Engineer: The target is alpha-1,3-mannosyl-glycoprotein 4-beta-N-acetylglucosaminyltransferase B-like, from Amniota, possibly just one domain of it.

Target sequence: MLHKPHVNPPAKVTTSLRIFQDYTLEKVYEGIDCFWAFSPVAGDYILFTFSQPLKAEGYLFRSGNMEHPGDKLYNTTVEVLPAVETELLKDAIGQGDKVNYQTTKDGYLKIGTFDNGIAEDIISPSVGKIQAIRLSIHSNSSVWALLSEIFIKTS

Starting minibinder: MVKLLFKIIIKIAHTIPDFEELKEEFAPIKELIEIGKKADPELAEEYDKLEDMMDEIEEFMEER

Predicted structure:
């Protein structure tokens, strides 16, 4: 049986990064081309806001590519914004073992980090539905930033 | 020649942190773009895009 190509869930994509030419976030989110931006500074972000709260099982973000392998994201965390309904559902599920993700001041959960240009992990079922995923950049970089792949796995 | 110049422009931008030095390295590239536009007018739009790209890089480097 052939697997269908992956389609990321409908989302609004926004960023504080200075986009180079027309290498927009929408292009990489849709798998058409890469996203490419000038050097990040601390506090920069990339934000995927979903049209509807959804349960995400995992993620892959790949930065850099074969032509520009050094244009990686560094010191960058993957964060998710739980939907309000998630708190109630989490209690109803009754899971005794839950992952204690660090929480940001604005309510995001830090669920991962980029390592050698890649951020990839499962998302604990205890998170429930999420409204958004944010990539938060915590330091200045001397290199540009290129995202080559975005894969958000939903059930 | 357009594809080669694109690669050279990006390499210069990635390896030269100093704005004034980058401008010096860009100068001969801009001359080659003008030569290329004369030699191959069908590619004028592609060469113009390279100049726009170089201007954007210079603007970013100047503002840093």
């Amino acid at each position: 049986m052939l697997h269908k190509p992956h389609v990321n869930p409908p989302a609004k994509v926004t960023t504080s990064l200075r986009i180079f030419q027309d290498y927009t976030l929408e292009k990489v989110y849709e798998g058409i081309d890469c996203f490419w931006a000038f050097s990040p500074v601390a506090g920069d972000y990339i934000l995927f806001t979903f049209s509807q709260p959804l349960k995400a099982e995992g993620y892959l973000f790949r930065s850099g590519n074969m032509e520009h392998p050094g244009d990686k994201l560094y010191n960058t965390t993957v964060e998710v914004l739980p939907a309000v309904e998630t708190e109630l559902l989490k209690d109803a599920i009754g899971q005794g073992d839950k992952v204690n993700y660090q929480t940001t001041k604005d309510g995001y959960l830090k669920i991962g980090t980029f390592d050698n240009g890649i951020a990839e992990d499962i998302i604990s079922p205890s998170v429930g539905k999420i409204q958004a995923i944010r990539l938060s950049i915590h330091s200045n970089s001397s290199v540009w930033a290129l995202l080559s792949e975005i894969f958000i796995k939903t059930s | 020649m357009v594809k080669l110049l694109f690669k050279i422009i990006i390499k210069i931008a990635h390896t030269i942190p100093d704005f004034e030095e980058l401008k010096e390295e860009f100068a001969p590239i801009k001359e080659l773009i003008e030569i290329g536009k004369k030699a191959d007018p069908e590619l004028a739009e592609e060469y113009d895009k390279l100049e726009d790209m170089m201007d954007e890089i210079e603007e970013f480097m100047e503002e840093r």

Analyst: All the structures and binding effects here come from computational prediction, not laboratory measurement.

Engineer: The first mutant changes the binder's phenylalanine 6 to isoleucine, glutamate 56 to tryptophan and isoleucine 57 to valine. Is that likely to hurt the interaction?

Analyst: Yes, it likely hurts badly, and no reliable complex emerges. In the starting binder, Phe6 on helix 1 grazes the target's Tyr23 and Trp36. On helix 3, Glu56 hydrogen-bonds to target Gln21, while Ile57 lies against Phe20, Phe38 and Trp144. Tryptophan may be too bulky and valine too short, but their effects can't be separated.

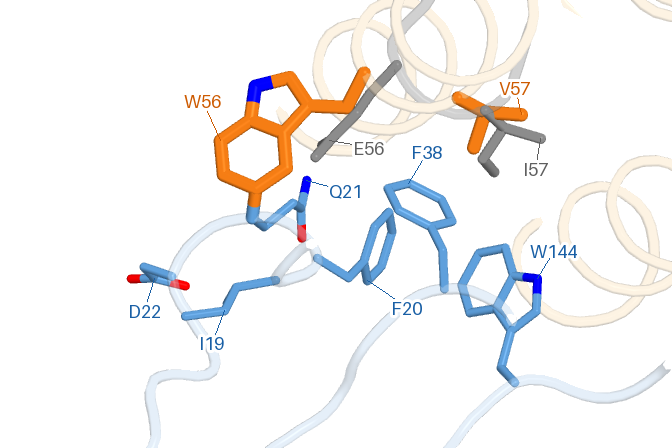
Glutamate 56 to tryptophan and isoleucine 57 to valine near target Phe20, Gln21, Phe38 and Trp144, with old side chains gray, new ones orange and target residues blue. Throughout, dashed lines are the polar contacts of just the one model drawn; some don't hold up in repeat predictions, and the text doesn't count them.

Engineer: Do isoleucine 10 to glutamine, methionine 53 to glutamine and glutamate 56 to serine weaken or strengthen the association?

Analyst: They are predicted to weaken it greatly, leaving the binder's position uncertain. Ile10 on helix 1 nestles among the target's Phe20, Trp36, His68 and Trp144, and Met53 on helix 3 covers Phe20 and Gln21. Polar amides probably suit that aromatic surface poorly, and serine may fall short of Gln21.

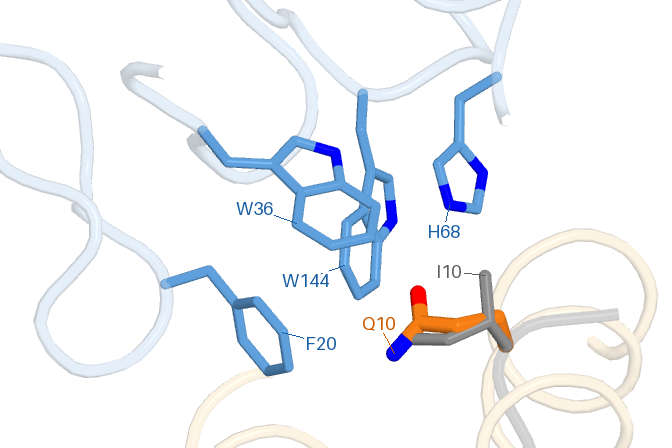
Isoleucine 10 to glutamine among target Phe20, Trp36, His68 and Trp144.

Engineer: Does histidine 14 to lysine improve binding, or is it a liability?

Analyst: It's a predicted liability. His14 on helix 1 hydrogen-bonds to the target's Asp71 and rests against Trp144. Lysine keeps the Trp144 contact, forms a salt bridge with Asp71 and hydrogen-bonds to His68. That looks favorable, so the contacts don't explain the loss.

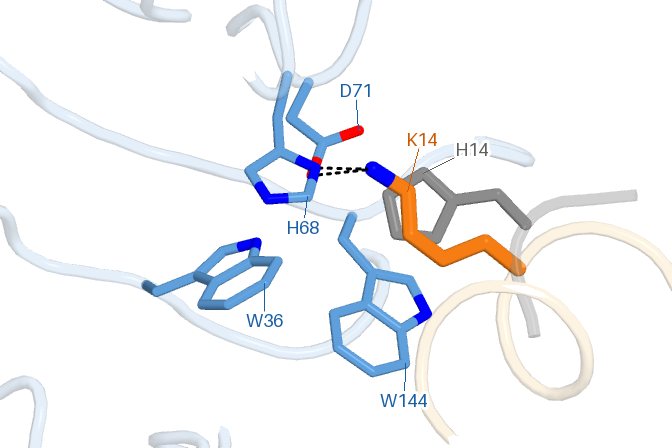
Histidine 14 to lysine beside target His68, Asp71 and Trp144.

Engineer: Does glutamate 63 to aspartate strengthen binding?

Analyst: No, predicted binding stays about the same. Either acid at this end of helix 3 forms a salt bridge with the target's Arg18, suggesting that charge matters more than length. The starting design remains the incumbent.

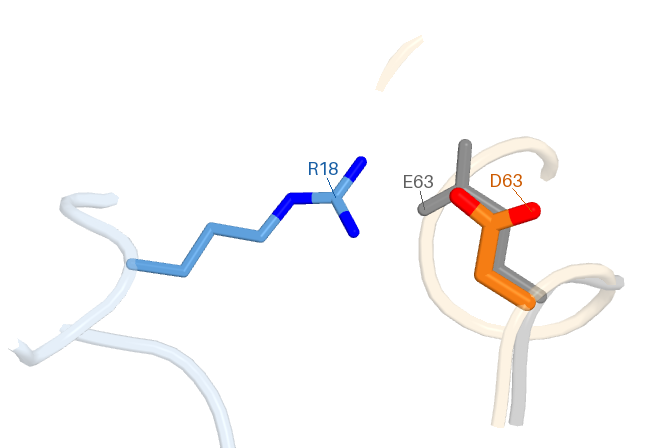
Glutamate 63 to aspartate beside target Arg18.

Engineer: Is histidine 14 to lysine likely to hurt when combined with glutamate 24 to alanine and phenylalanine 60 to tyrosine?

Analyst: No, this should help, and all three substitutions enter the new incumbent. Lys14 again reaches the target's His68, Asp71 and Trp144. Position 24 on helix 2 has no lasting target contact either way, and Tyr60 on helix 3 lies against Arg18 and Phe38, as phenylalanine does. Since lysine alone fares worse, the gain presumably needs one or both companions, though the contacts don't show why.

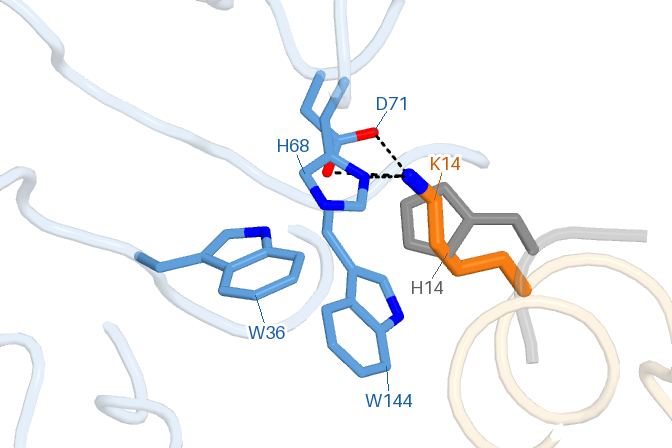
Histidine 14 to lysine with target Trp36, His68, Asp71 and Trp144.

Engineer: Do phenylalanine 6 to aspartate, tyrosine 60 to valine and glutamate 63 to tyrosine weaken or strengthen the association?

Analyst: They weaken it sharply in the prediction, which settles on no dependable arrangement. The mutant puts a charge near the target's Trp36, removes the ring lying on Arg18 and Phe38, and gives up the acid paired with Arg18. Any of these could contribute.

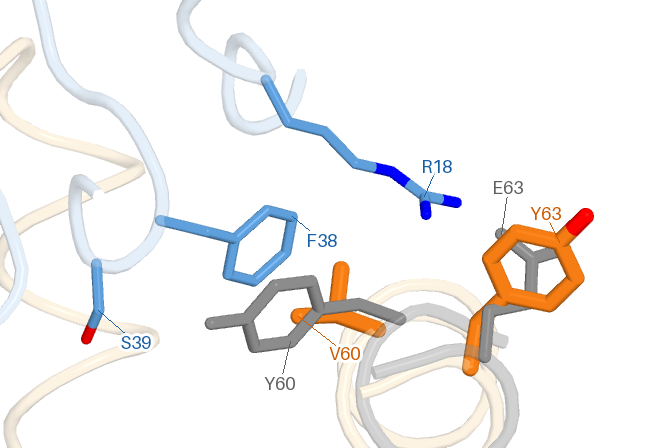
Tyrosine 60 to valine and glutamate 63 to tyrosine, overlaid on the earlier pose near target Arg18, Phe38 and Ser39.

Engineer: Do lysine 14 to threonine, aspartate 52 to histidine and glutamate 56 to tyrosine improve binding, or are they a liability?

Analyst: They're a serious predicted liability, and the binder can't be placed reliably. Asp52 on helix 3 only brushes the target's Gln21. Threonine, however, cannot reproduce lysine's salt bridge to Asp71, and tyrosine may crowd the spot where Glu56 bonds to Gln21.

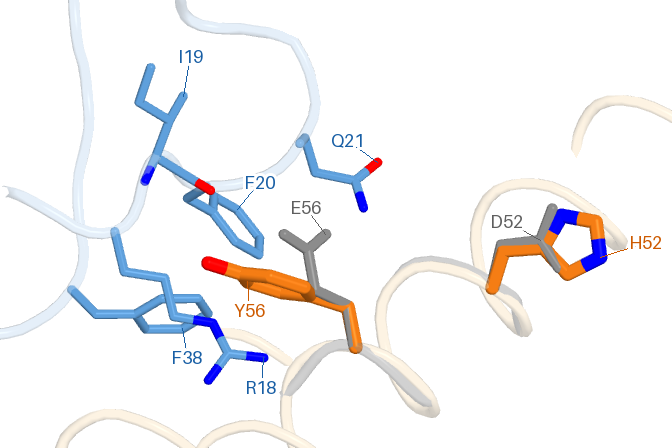
Glutamate 56 to tyrosine and aspartate 52 to histidine, overlaid on the earlier pose near target Phe20, Gln21 and Phe38.

Engineer: Do isoleucine 10 to lysine, glutamate 56 to glutamine and tyrosine 60 to arginine strengthen binding?

Analyst: No, predicted binding gets much weaker, with no trustworthy complex. Lysine would put a charge among the target's Phe20, Trp36 and Trp144, and arginine could repel its Arg18. Glutamine is chemically the mildest change, but this mutant can't reveal its own effect.

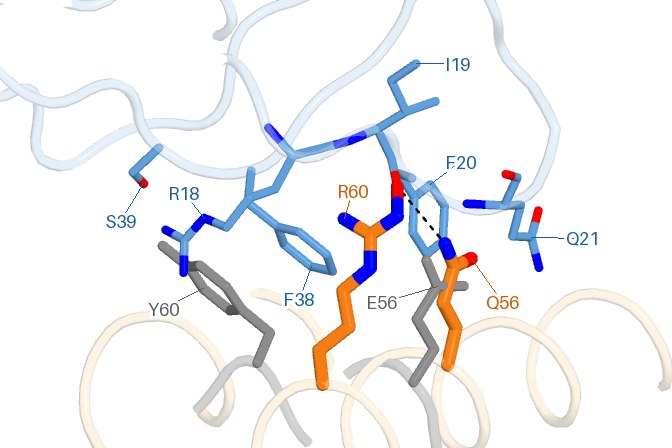
Glutamate 56 to glutamine and tyrosine 60 to arginine near target Arg18, Phe20, Gln21 and Phe38.

Engineer: Is tyrosine 60 to isoleucine alone likely to hurt?

Analyst: Yes, it likely hurts severely, enough to leave the binding mode unresolved. A flat ring can lie along the target's Arg18 and Phe38, which a short, branched side chain probably cannot match. Being hydrophobic seems insufficient here.

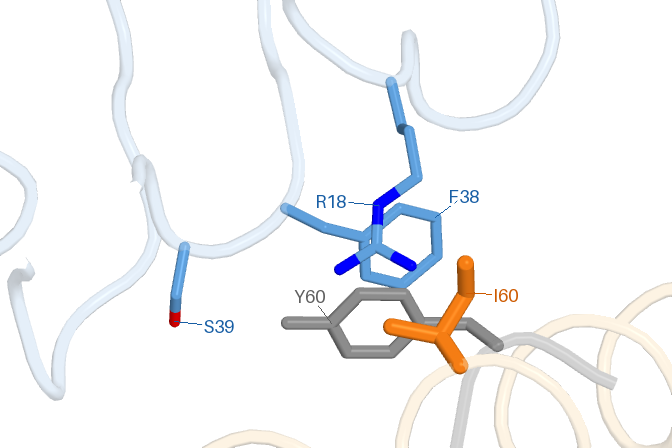
Tyrosine 60 to isoleucine beside target Arg18, Phe38 and Ser39.

Engineer: Does glutamate 56 to glutamine alone weaken or strengthen the association?

Analyst: It is predicted to strengthen it, so Gln56 joins the incumbent. It keeps glutamate's contacts with the target's Phe20 and Phe38 and its hydrogen bonds to Gln21, including the backbone, and adds a bond to the backbone of Ile19. The likely reason is that an amide can donate hydrogen bonds as well as accept them, whereas a carboxylate only accepts.

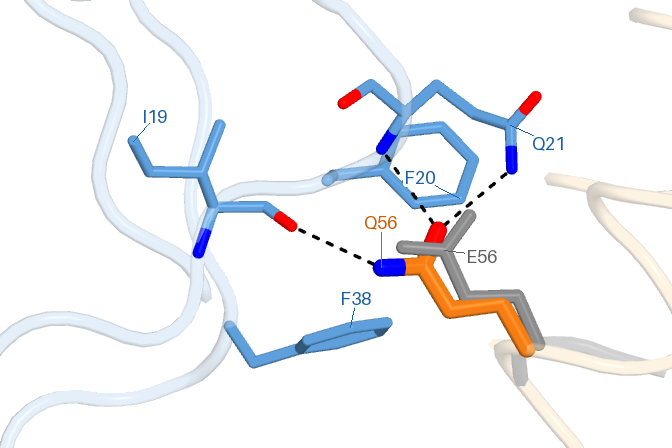
Glutamate 56 to glutamine with target Ile19, Phe20, Gln21 and Phe38.

Engineer: Do leucine 32 to alanine, glycine 36 to tyrosine and glutamine 56 to glutamate improve binding, or are they a liability?

Analyst: They're a large predicted liability. Restoring glutamate loses the bond to the target's Ile19 and the contact with Phe38. Binder positions 32 and 36, on helix 2, make no sustained target contact before or after, but changing them might disturb the binder's own fold.

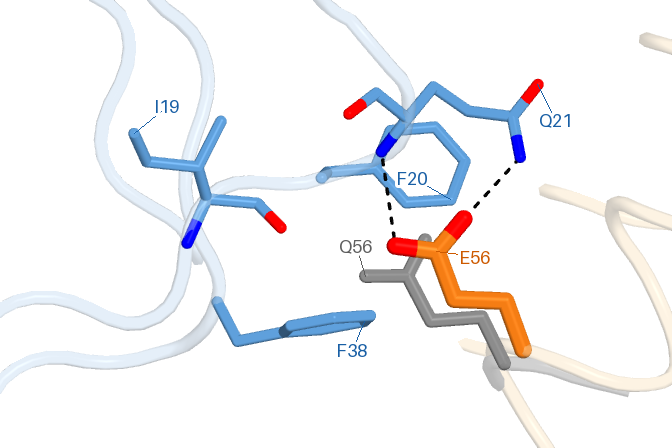
Glutamine 56 to glutamate with target Ile19, Phe20, Gln21 and Phe38.

Engineer: Do isoleucine 10 to tryptophan, glutamine 56 to methionine and tyrosine 60 to lysine strengthen binding?

Analyst: No, binding is expected to get far weaker, and no convincing complex forms. Tryptophan may overfill Ile10's niche, and methionine lacks the amide that bonds to the target's Ile19 and Gln21. Lysine brings positive charge toward Arg18 and replaces a tyrosine that now also hydrogen-bonds to the target's Ser39 backbone.

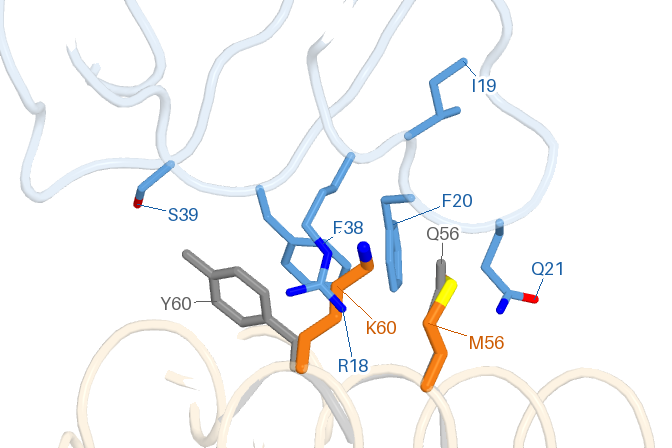
Tyrosine 60 to lysine and glutamine 56 to methionine, overlaid on the earlier pose near target Arg18, Ile19, Gln21 and Phe38.

Engineer: Are phenylalanine 6 to methionine, isoleucine 10 to alanine and tyrosine 60 to phenylalanine likely to hurt?

Analyst: Yes, they likely hurt a great deal, and the binder's placement becomes doubtful. Phenylalanine cannot bond to the target's Ser39, though the starting design docks with it. I suspect alanine more, since it would leave a gap against Phe20, Trp36 and Trp144, but it isn't tested alone.

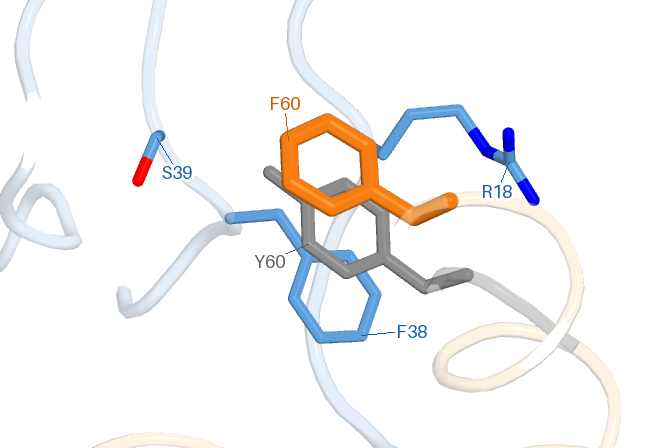
Tyrosine 60 to phenylalanine beside target Arg18, Phe38 and Ser39.

Engineer: Do phenylalanine 6 to valine, glutamate 63 to phenylalanine and arginine 64 to phenylalanine weaken or strengthen the association?

Analyst: They weaken it in the prediction. Val6 loses the light touch on the target's Tyr23 and Trp36, and Phe63 forfeits the salt bridge to Arg18. The binder's terminal Phe64 gains contact with Arg18, apparently without compensating. Ile10 and Ile57 also lose the target's Trp144, hinting at a shifted interface.

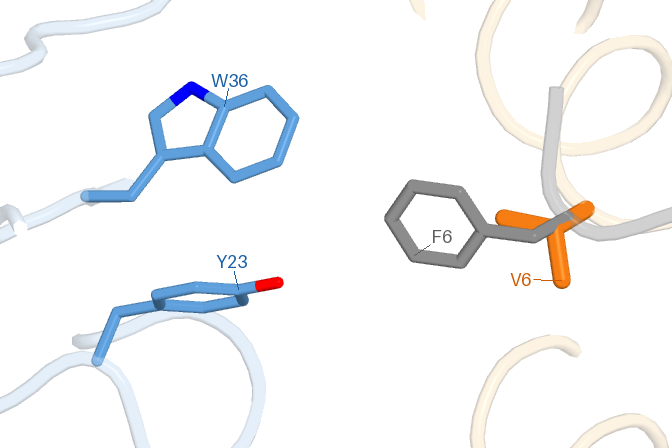
Phenylalanine 6 to valine near target Tyr23 and Trp36.

Engineer: Does lysine 14 to methionine improve binding, or is it a liability?

Analyst: It's a major predicted liability. Methionine lies against the target's Trp36 and Trp144 but loses the links to His68 and Asp71. Both histidine and lysine engage Asp71, so that residue appears to need a polar partner.

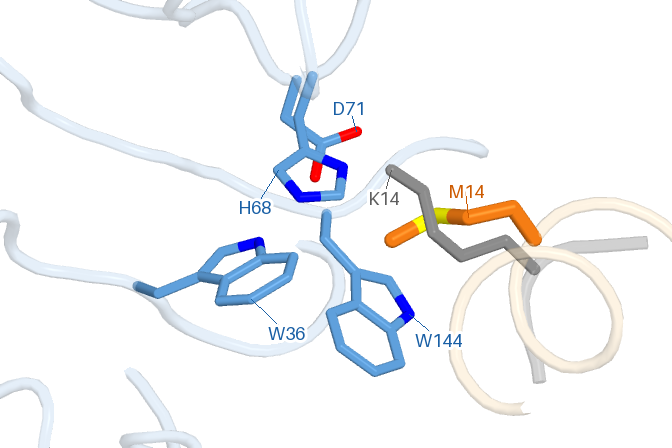
Lysine 14 to methionine among target Trp36, His68, Asp71 and Trp144.

Engineer: Do alanine 13 to valine, glutamine 56 to leucine and arginine 64 to tyrosine strengthen binding?

Analyst: No, modelled binding gets much weaker, without a credible docked structure. Ala13 on helix 1 sits against the target's Trp144, where valine might be cramped, and leucine cannot make Gln56's hydrogen bonds. Arg64 has no persistent target contact to lose.

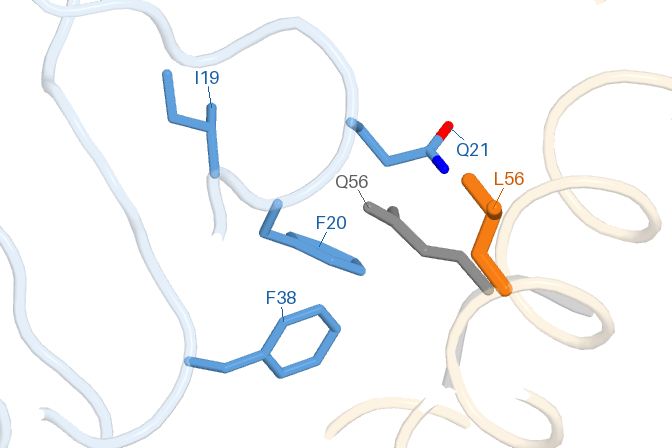
Glutamine 56 to leucine, overlaid on the earlier pose near target Ile19, Phe20, Gln21 and Phe38.

Engineer: Are phenylalanine 6 to isoleucine, lysine 14 to histidine and tyrosine 60 to leucine likely to hurt?

Analyst: Yes, they likely hurt greatly. Ile6 loses touch with the target. His14 still meets the target's Asp71 and Trp144 but gives up the salt bridge and the His68 bond. Leu60 keeps Arg18 and Phe38 but loses Ser39. The binder's Arg64 picks up a bond to Ser39, while Gln56 slips off Phe20. Several small losses may be adding up.

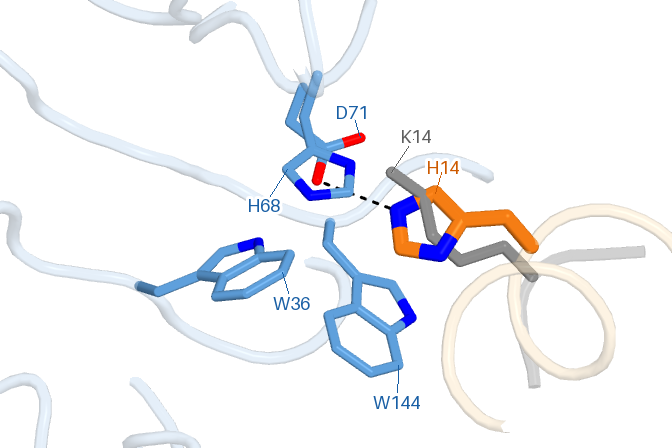
Lysine 14 to histidine beside target His68, Asp71 and Trp144.

Engineer: Do glutamine 56 to methionine, isoleucine 57 to methionine and tyrosine 60 to methionine weaken or strengthen the association?

Analyst: They are predicted to weaken it drastically, with no well-defined complex. Flexible methionines replace an amide, a branched side chain and a ring around the target's Phe38, probably sacrificing both hydrogen bonding and shape complementarity.

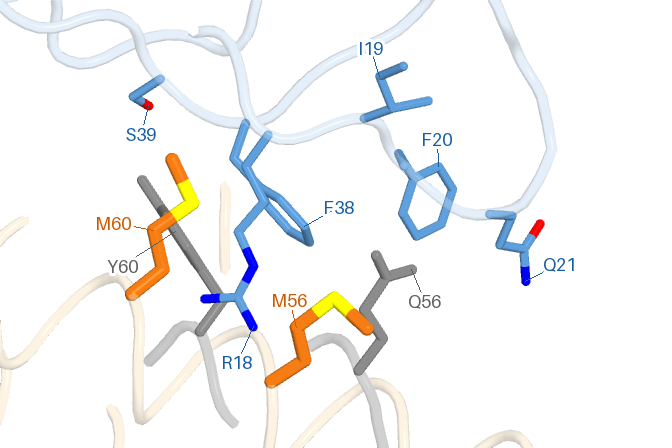
Glutamine 56 to methionine and tyrosine 60 to methionine near target Arg18, Ile19, Phe20, Gln21 and Phe38.

Engineer: Do alanine 13 to glycine, aspartate 52 to lysine and methionine 54 to isoleucine improve binding, or are they a liability?

Analyst: They improve predicted binding, and all three carry forward. Gly13 only skims the target's Trp144, which alanine leans on. Lys52 hydrogen-bonds through its own backbone to Gln21, which aspartate merely brushes. Position 54 on helix 3 has no lasting target contact either way. The helices may seat slightly differently, but no single substitution can take the credit.

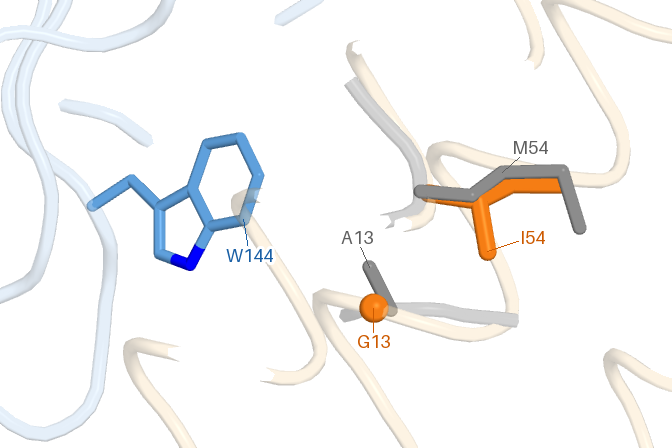
Alanine 13 to glycine and methionine 54 to isoleucine, shown with target Trp144.

Engineer: Which design is best overall?

Analyst: That last mutant, which has a confidently modelled interface and is predicted to bind far better than the start. It carries Gly13, Lys14, Ala24, Lys52, Ile54, Gln56 and Tyr60.

Final sequence: MVKLLFKIIIKIGKTIPDFEELKAEFAPIKELIEIGKKADPELAEEYDKLEKMIDQIEEYMEER

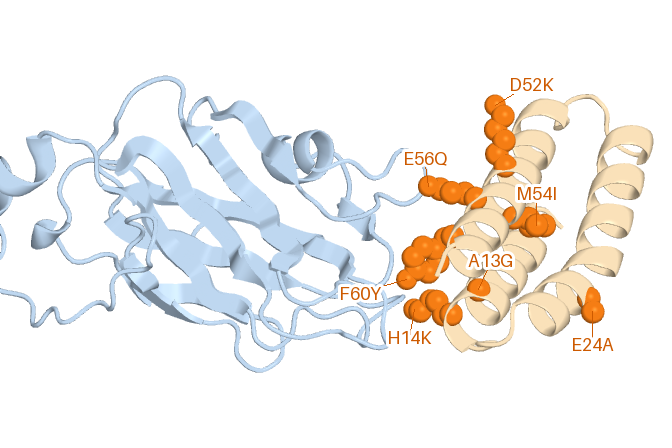
The final complex, with the target pale blue, the binder pale orange and side chains that differ from the start as orange spheres.

Engineer: What does this target want from a binder?

Analyst: The predictions favor hydrophobic side chains from helices 1 and 3 over the target's aromatic Phe20, Trp36, Phe38 and Trp144. The binder's Phe6, Ile10, Met53 and Ile57 supply them, although these are only ever changed alongside other positions.

Around that patch, they favor glutamine at binder position 56 for the target's Ile19 and Gln21, and an aromatic ring at 60 against Phe38. Position 14 wants a polar partner for Asp71, with lysine helping only in combination, and either acid at 63 pairs with Arg18.

The clearest things to avoid are methionine at 14 and isoleucine at 60, each a large predicted loss alone. Evidence from combined substitutions also argues against polar, tiny or oversized residues at 10, anything at 56 besides glutamine or glutamate, and positive charge at 60, next to the target's Arg18.